# Mutating a nanobody against a bacterial host attachment protein

The starting design was a 116-residue nanobody (VHH), modelled against a helix and neighbouring loop of a bacterial host attachment protein. All structures and binding effects described here were computed, and none was measured.

Target sequence: MSRNVGLWIDHKKANIVFVMDKKVEQKLIKSNVEKQLGRFDGIRSTSPYESHLVPADDRQERDFQGHLDIYYDEVISCIHDAESILIFGPGEAKDQLRKRLEKDKLGGLVVNIETVDKMTDRQIAAKVQQYFKKI

Starting nanobody: EVKLVESGGGLVQPGGSLRLSCAASGSISTLLLMGWYRQTPGKQRDLVADILPDGDTDYGDSVKGRFTISRDNTKNTVYLQMNSLKPEDTAVYYCYGTTFTGKSYWGQGTQVTVSS

A model of the two together, with the target as the first chain:
């Protein structure tokens, strides 16, 4: 069965809408990125004599990117079999997801990528339904 | 830019009916959702009803079964038929629209007062 997919995505969550022959399903994937980084607080030594250690900012950046990679892999696992993918969102996450899809040779599935504001679950579902229904 | 203009508010007795209208103009092809919110002084705006271009609707719990939203796509107008009105329905009713990019537009509001 072919299905079309659209999703609203930022660094905190992905709201995925599946459209199949008059059926619509919706799935939410939450990122743990900010919670996990917050658990470690980010407090670091301010001693000038320890400058050879990896700075906390560099460690946080690597941890942040690693958690984003896991998050994007979870999203891709839900959408990789789609016939067409519409991606939209307010920030960088939509472009980062597109790049990951291109790396996996799935870039041709992306029919459009759009910058949008914050949207409710109903608005997201309606947008995806109307996008794939218009023809 | 989208412009929303409401009409049809007024004073009505409990158990009565009113019909609100909201005409949209401007960049109307960008509209996704249209509908109505209401607000009493000191409170947040509450969803009353909304409608998609294909006729799919949603209603606030307190008005379900009493209010009916409809949409005339040829006139770019939405209607709210309000039946069995109660004093707690007294509020300013705002026409509301969102675009495919999530941008929101609001009308100026129309007063509905339900009192004997």
């Amino acid at each position: 069965m072919s299905r079309n997919v659209g999703l609203w995505i930022d660094h905190k969550k992905a709201n995925i809408v599946f459209v199949m022959d008059k059926k619509v399903e919706q799935k939410l994937i939450k990122s743990n990125v900010e919670k996990q980084l917050g658990r470690f607080d980010g407090i670091r030594s301010t001693s000038p004599y320890e400058s050879h250690l990896v700075p906390a900012d560099d460690r946080q950046e690597r941890d942040f990117q690693g958690h984003l990679d896991i998050y994007y892999d979870e999203v891709i696992s839900c959408i990789h079999d789609a016939e067409s993918i519409l991606i939209f969102g307010p920030g960088e996450a939509k472009d980062q997801l597109r790049k990951r899809l291109e790396k996996d040779k799935l870039g041709g599935l992306v029919v459009n990528i759009e910058t949008v504001d914050k949207m409710t679950d109903r608005q997201i579902a309606a947008k995806v339904q109307q996008y794939f229904k218009k023809i | 830019e989208v412009k929303l203009v409401e009409s049809g508010g007024g004073l009505v007795q409990p158990g009565g009916s009113l019909r609100l209208s909201c005409a949209a103009s401007g960049s109307i092809s960008t509209l996704l959702l249209m509908g109505w919110y209401r607000q009493t002084p000191g409170k947040q705006r509450d969803l009353v009803a909304d409608i998609l271009p294909d006729g799919d609707t949603d209603y606030g719990d307190s008005v379900k079964g009493r209010f009916t939203i409809s949409r005339d796509n040829t006139k770019n107008t939405v209607y709210l038929q309000m039946n069995s009105l109660k004093p707690e329905d007294t509020a300013v009713y705002y026409c509301y629209g969102t675009t495919f990019t999530g941008k929101s537009y609001w009308g100026q509001g129309t007063q509905v007062t339900v009192s004997s």

Residues are numbered sequentially along each chain, without an antibody numbering scheme. In CDR1, the binder's L32 lay against target A126, K127 and Q130, and its L33 against target Q123. In CDR2, D50 and D56 formed salt bridges with target R122, with binder D58 alongside, while D54 paired with target K133. Binder L52 and P53 rested on target A126 and Q130, respectively.

In CDR3, Y96 and T98 met target Q123. Binder F100 lay against target K127 and Q130, with a backbone hydrogen bond to K127, and the main chain of binder T101 was hydrogen-bonded to that of target D117. This design served as the first lead.

## 1. L33→G/F100→Y

The first variant carried L33→G/F100→Y and was predicted to bind more weakly than the starting design. Binder L33 had touched target Q123, and F100 had met target K127 and Q130. The variant could not be placed reliably, so its contacts were unknown. Glycine removes a side chain and loosens the backbone, while tyrosine adds a polar hydroxyl, and either could have been responsible. Neither mutation was kept.

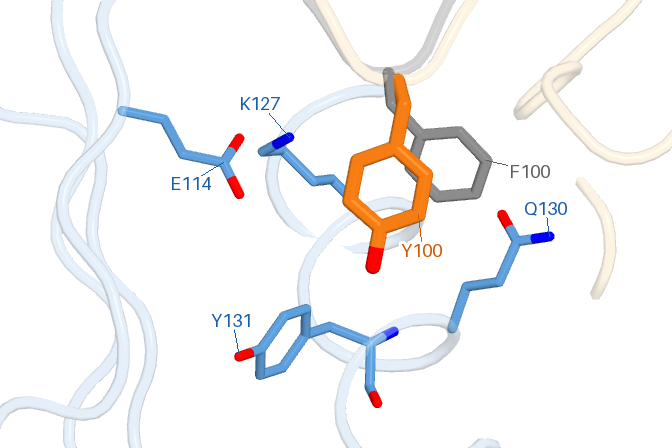
Binder F100→Y near target E114, K127, Q130 and Y131, with the old side chain gray, the new one orange and target residues blue. The close-ups each come from a single predicted structure, whose polar contacts are dashed; a bond that most other predictions lack is treated as absent in the text.

## 2. P53→I/K103→H

When P53→I/K103→H was applied, predicted binding strengthened greatly, and the variant became the current lead. Binder I53 lay against target Q130, as proline had. Binder H103 formed a hydrogen bond with target D117, which lysine had only grazed.

The surrounding contacts shifted too. Binder L32 and L52 reached target Q123, and T101 reached target V116, while L32 left target Q130 and D54 lost its salt bridge to target K133. Replacing the rigid proline may have let CDR2 settle differently, but its contribution could not be separated from the histidine's.

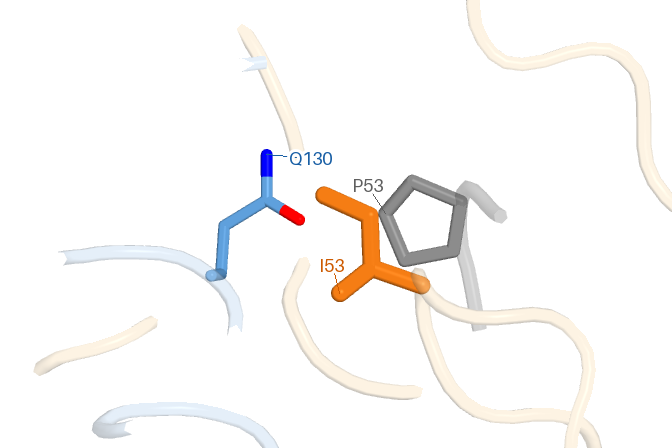
Binder P53→I beside target Q130.

## 3. L52→W/T101→S

Relative to the current lead, L52→W/T101→S was expected to bind far worse, and it was dropped. Binder L52 had nestled among target R122, Q123 and A126, while T101 had engaged target V116 and the backbone of D117. No dependable model of the new complex emerged. Tryptophan may have been too bulky for the leucine's place on the helix, although losing threonine's methyl group could also have mattered.

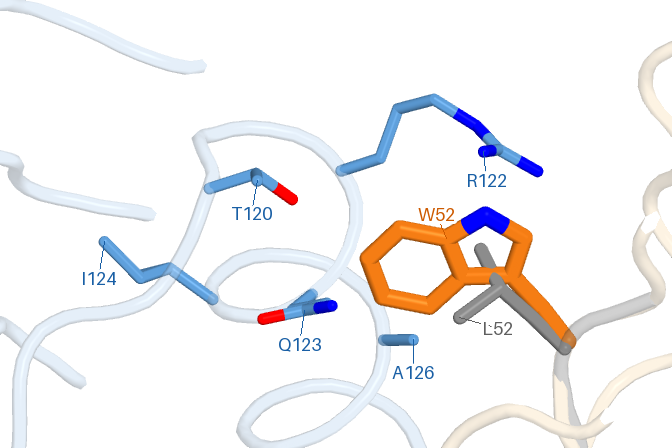
Binder L52→W, overlaid on the lead's pose, with target R122, Q123 and A126.

## 4. T98→V

Against the target, T98→V made for a better predicted binder, which became the current lead. Both side chains only brushed target Q123, so the contacts did not explain the gain. Valine has nearly the shape of threonine, with a methyl in place of the hydroxyl, and may have suited the local environment of CDR3 better.

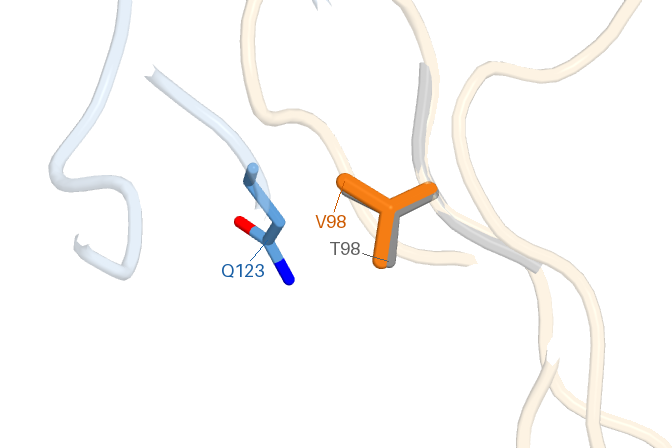
Binder T98→V beside target Q123.

## 5. D54→L/D58→E

The next variant, D54→L/D58→E, was computed to bind more strongly than the current lead and replaced it. Binder D54 had scarcely reached target Q129, whereas leucine lay against both Q129 and Q130. Binder E58 turned a marginal contact with target R122 into a salt bridge. Meanwhile, binder H103 lost its hydrogen bond to target D117.

Both mutations offered plausible explanations. Glutamine has methylene groups on which a leucine can rest, and glutamate carries its charge one carbon farther than aspartate. Neither was tested alone.

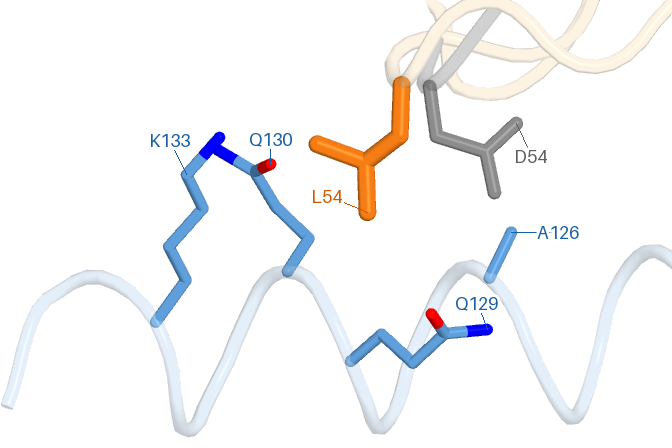
Binder D54→L among target A126, Q129, Q130 and K133.

## 6. F100→Q/T101→F

With F100→Q/T101→F applied, modelled binding stayed about the same, and the lead was retained. Binder Q100 kept the backbone hydrogen bond to target K127 but gave up the contact with target Q130. Binder F101 preserved both the contact with target V116 and the main-chain bond to target D117. Such tolerance suggested that this stretch relied largely on backbone interactions, though opposing effects could have cancelled.

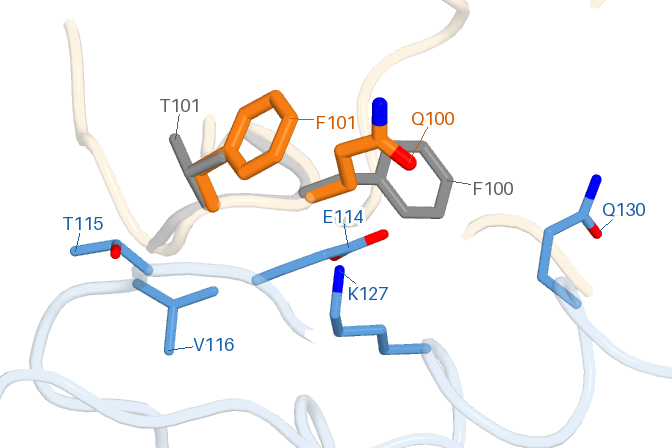
Binder F100→Q/T101→F with target V116, K127 and Q130.

## 7. L52→W/V98→E

Compared with the current lead, L52→W/V98→E was predicted to bind far worse and was set aside. Binder L52 had sat against target R122, Q123 and A126, with V98 at the fringe of target Q123, but the variant's position was uncertain. A second large loss involving W52 strengthened the suspicion of crowding. It was not proof, since the variant also put a charge where nonpolar valine had helped.

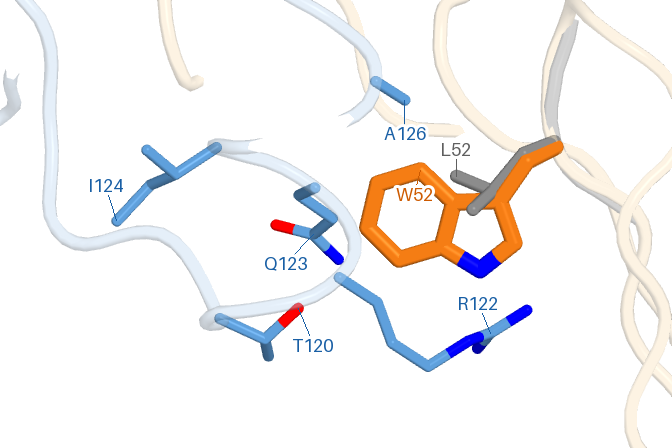
Binder L52→W, superimposed on the lead's pose, near target R122, Q123 and A126.

## 8. L32→F/V98→G

In the predictions, L32→F/V98→G made for a much worse binder, and the lead stood. Binder L32 had fitted against target Q123, A126 and K127, while V98 had made little contact. The modelling gave no trustworthy arrangement for the variant. A rigid aromatic ring may not have fitted the leucine's site, or glycine may have made CDR3 too flexible.

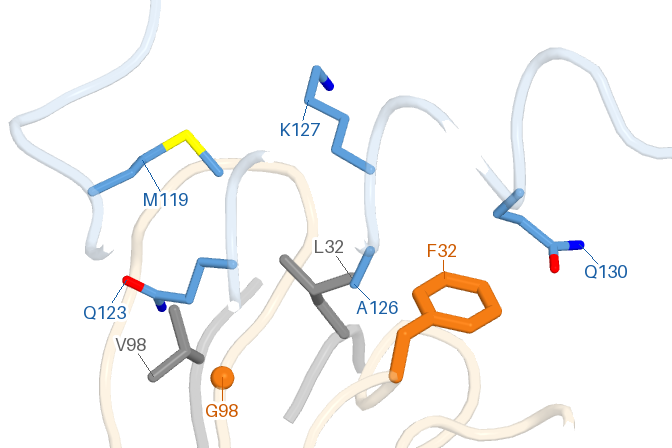
Binder L32→F/V98→G with target M119, Q123, A126, K127 and Q130.

## 9. I53→H

The single mutation I53→H was evaluated next. It was predicted to bind much more weakly than the current lead and was rejected. Histidine kept isoleucine's contact with target Q130 and even added a hydrogen bond to it, but binder L52 lost contact with target Q123. The polar ring may have displaced CDR2. A new hydrogen bond need not be a net gain, because both partners must first give up bonds to water.

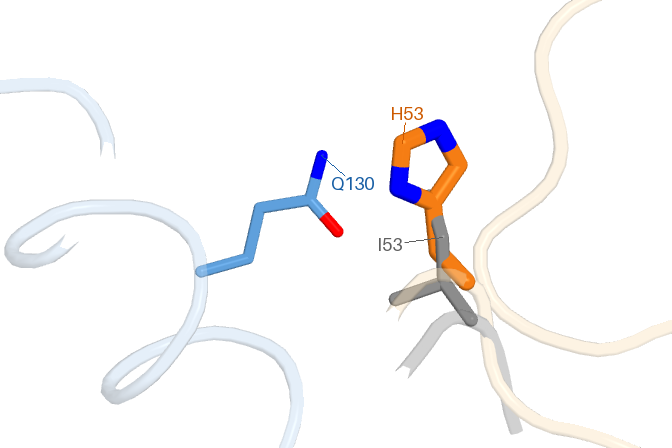
Binder I53→H beside target Q130.

## 10. V98→T/H103→W

When V98→T/H103→W was introduced, computed binding weakened, so neither mutation was carried forward. Before and after, binder position 98 only skimmed target Q123, and position 103 only skimmed target D117, leaving no explanation in the contacts. However, V98→T undid the favorable mutation of variant 4 and may have accounted for the loss. The effect of tryptophan remained unresolved.

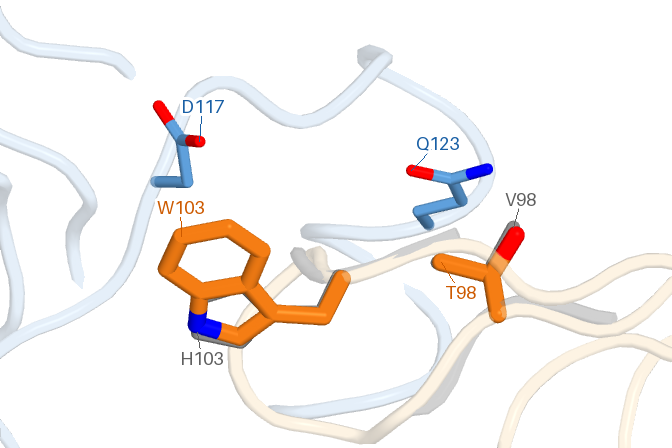
Binder V98→T/H103→W with target D117 and Q123.

## 11. L32→R/L54→A

Relative to the current lead, L32→R/L54→A was expected to bind far worse and was discarded. Binder L32 had covered target Q123, A126 and K127, and L54 had covered target Q129 and Q130. The new contacts could not be assigned with confidence. Arginine may have brought a positive charge too near target K127, while alanine was probably too short to replace leucine.

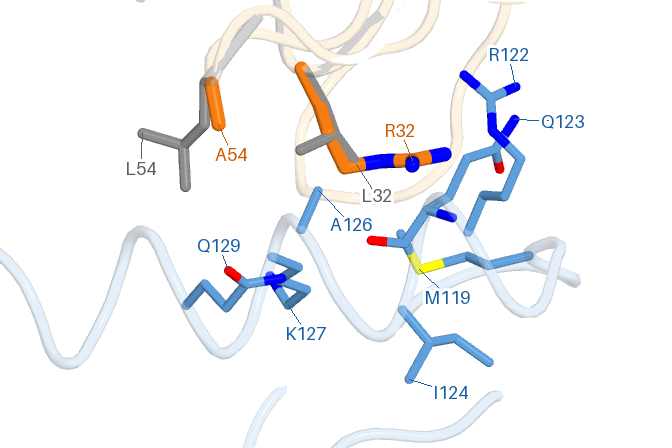
Binder L32→R/L54→A, overlaid on the lead's pose, with target Q123, A126, K127 and Q129.

## 12. L32→A/D50→W

Against the target, L32→A/D50→W made for a far poorer predicted binder, leaving the lead unchanged. The mutations shortened the side chain that had met target Q123, A126 and K127, and put a bulky neutral ring in place of an acid paired with target R122. Either could have been costly, and without a reliable structure or single mutants the two could not be distinguished.

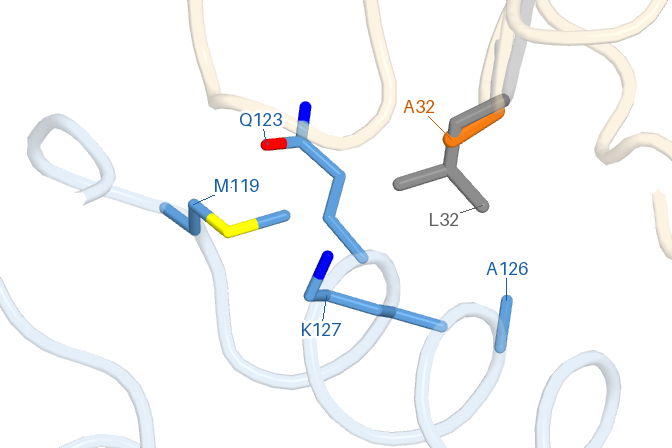
Binder L32→A, placed on the lead's pose, with target M119, Q123, A126 and K127.

## 13. I53→L/G102→S

The variant I53→L/G102→S was computed to bind much more weakly than the current lead and was not kept. Binder L53 still touched target Q130. Binder G102 had lightly contacted target D117, K118 and M119, whereas serine pressed against D117 and hydrogen-bonded to its backbone.

Elsewhere, binder T101 lost its main-chain bond to target D117 and its contact with target V116, and L54 parted from target Q130. Serine may have pushed CDR3 out of register, and leucine's different branching may have shifted CDR2.

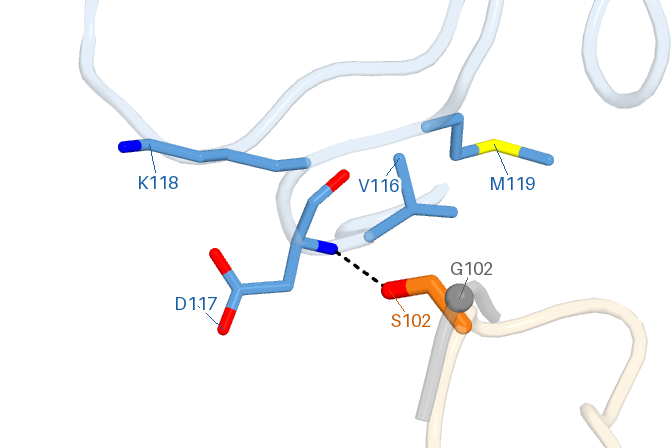
Binder G102→S beside target V116, D117, K118 and M119.

## 14. L52→E/G102→S

When L52→E/G102→S was applied, predicted binding weakened sharply, and the lead was retained. Binder L52 had rested on target R122, Q123 and A126, with G102 beside the target loop, but the variant had no well-defined placement. Despite the nearby arginine, glutamate may have been a poor substitute for a nonpolar side chain. S102 had also appeared in the preceding loss and could have contributed to both.

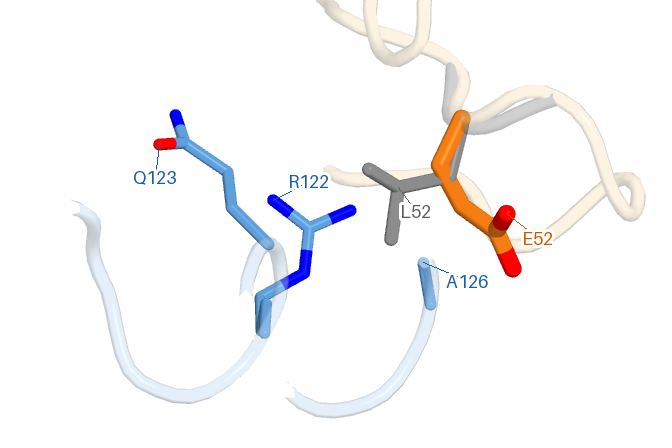
Binder L52→E, overlaid on the lead's pose, with target R122, Q123 and A126.

## 15. T101→I

Relative to the current lead, T101→I was predicted to bind about equally well and was not adopted. Like threonine, isoleucine lay against target V116 and kept the main-chain bond to target D117. As in variant 6, the backbone appeared to matter more here than the threonine hydroxyl.

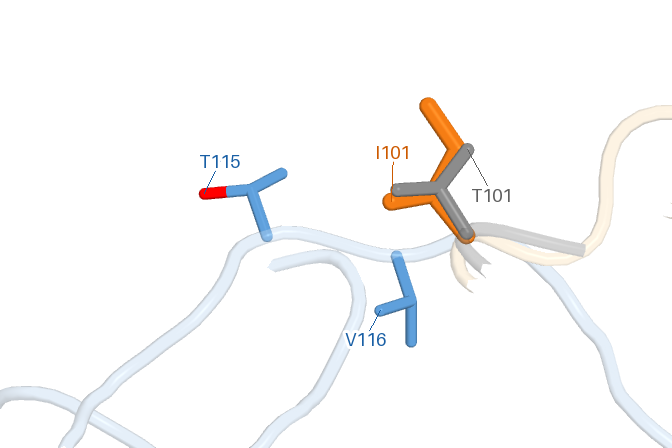
Binder T101→I beside target T115 and V116.

## The final design and what the target wants

The best design was variant 5, which carried P53→I/D54→L/D58→E/T98→V/K103→H. It was predicted to bind far better than the starting nanobody, and its interface was modelled with confidence.

Final nanobody: EVKLVESGGGLVQPGGSLRLSCAASGSISTLLLMGWYRQTPGKQRDLVADILILGDTEYGDSVKGRFTISRDNTKNTVYLQMNSLKPEDTAVYYCYGVTFTGHSYWGQGTQVTVSS

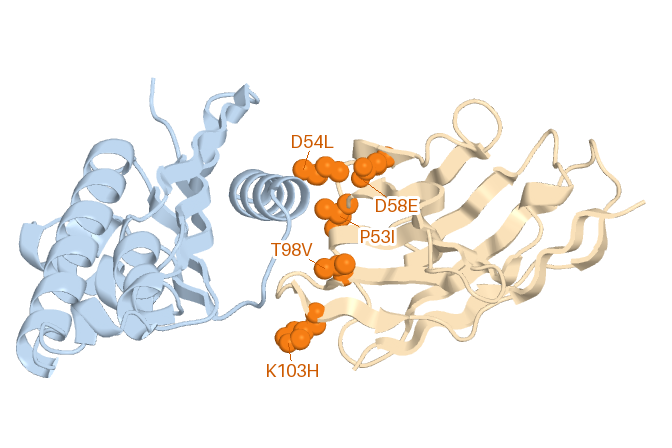
The whole final complex, with the target pale blue, the binder pale orange and the side chains that differ from the start as orange spheres.

The predictions favored medium-sized aliphatic side chains along the target helix, with binder L32 and L52 around target Q123 and A126, I53 against target Q130, and L54 against target Q129 and Q130. Beside this patch, they favored acids at binder positions 50, 56 and 58 around target R122. In CDR3, they favored valine over threonine at 98, along with backbone hydrogen bonds from binder 100 to target K127 and from binder 101 to target D117. Side chains at those last two positions had some freedom.

The clearest mutation to avoid was I53→H, which lowered predicted binding on its own. Every variant that replaced binder L32, L33, D50, L52 or G102 also fared worse, although always with a second mutation present. Overall, the predictions favored preserving the close nonpolar fit and backbone pairing over adding hydrogen bonds at their expense.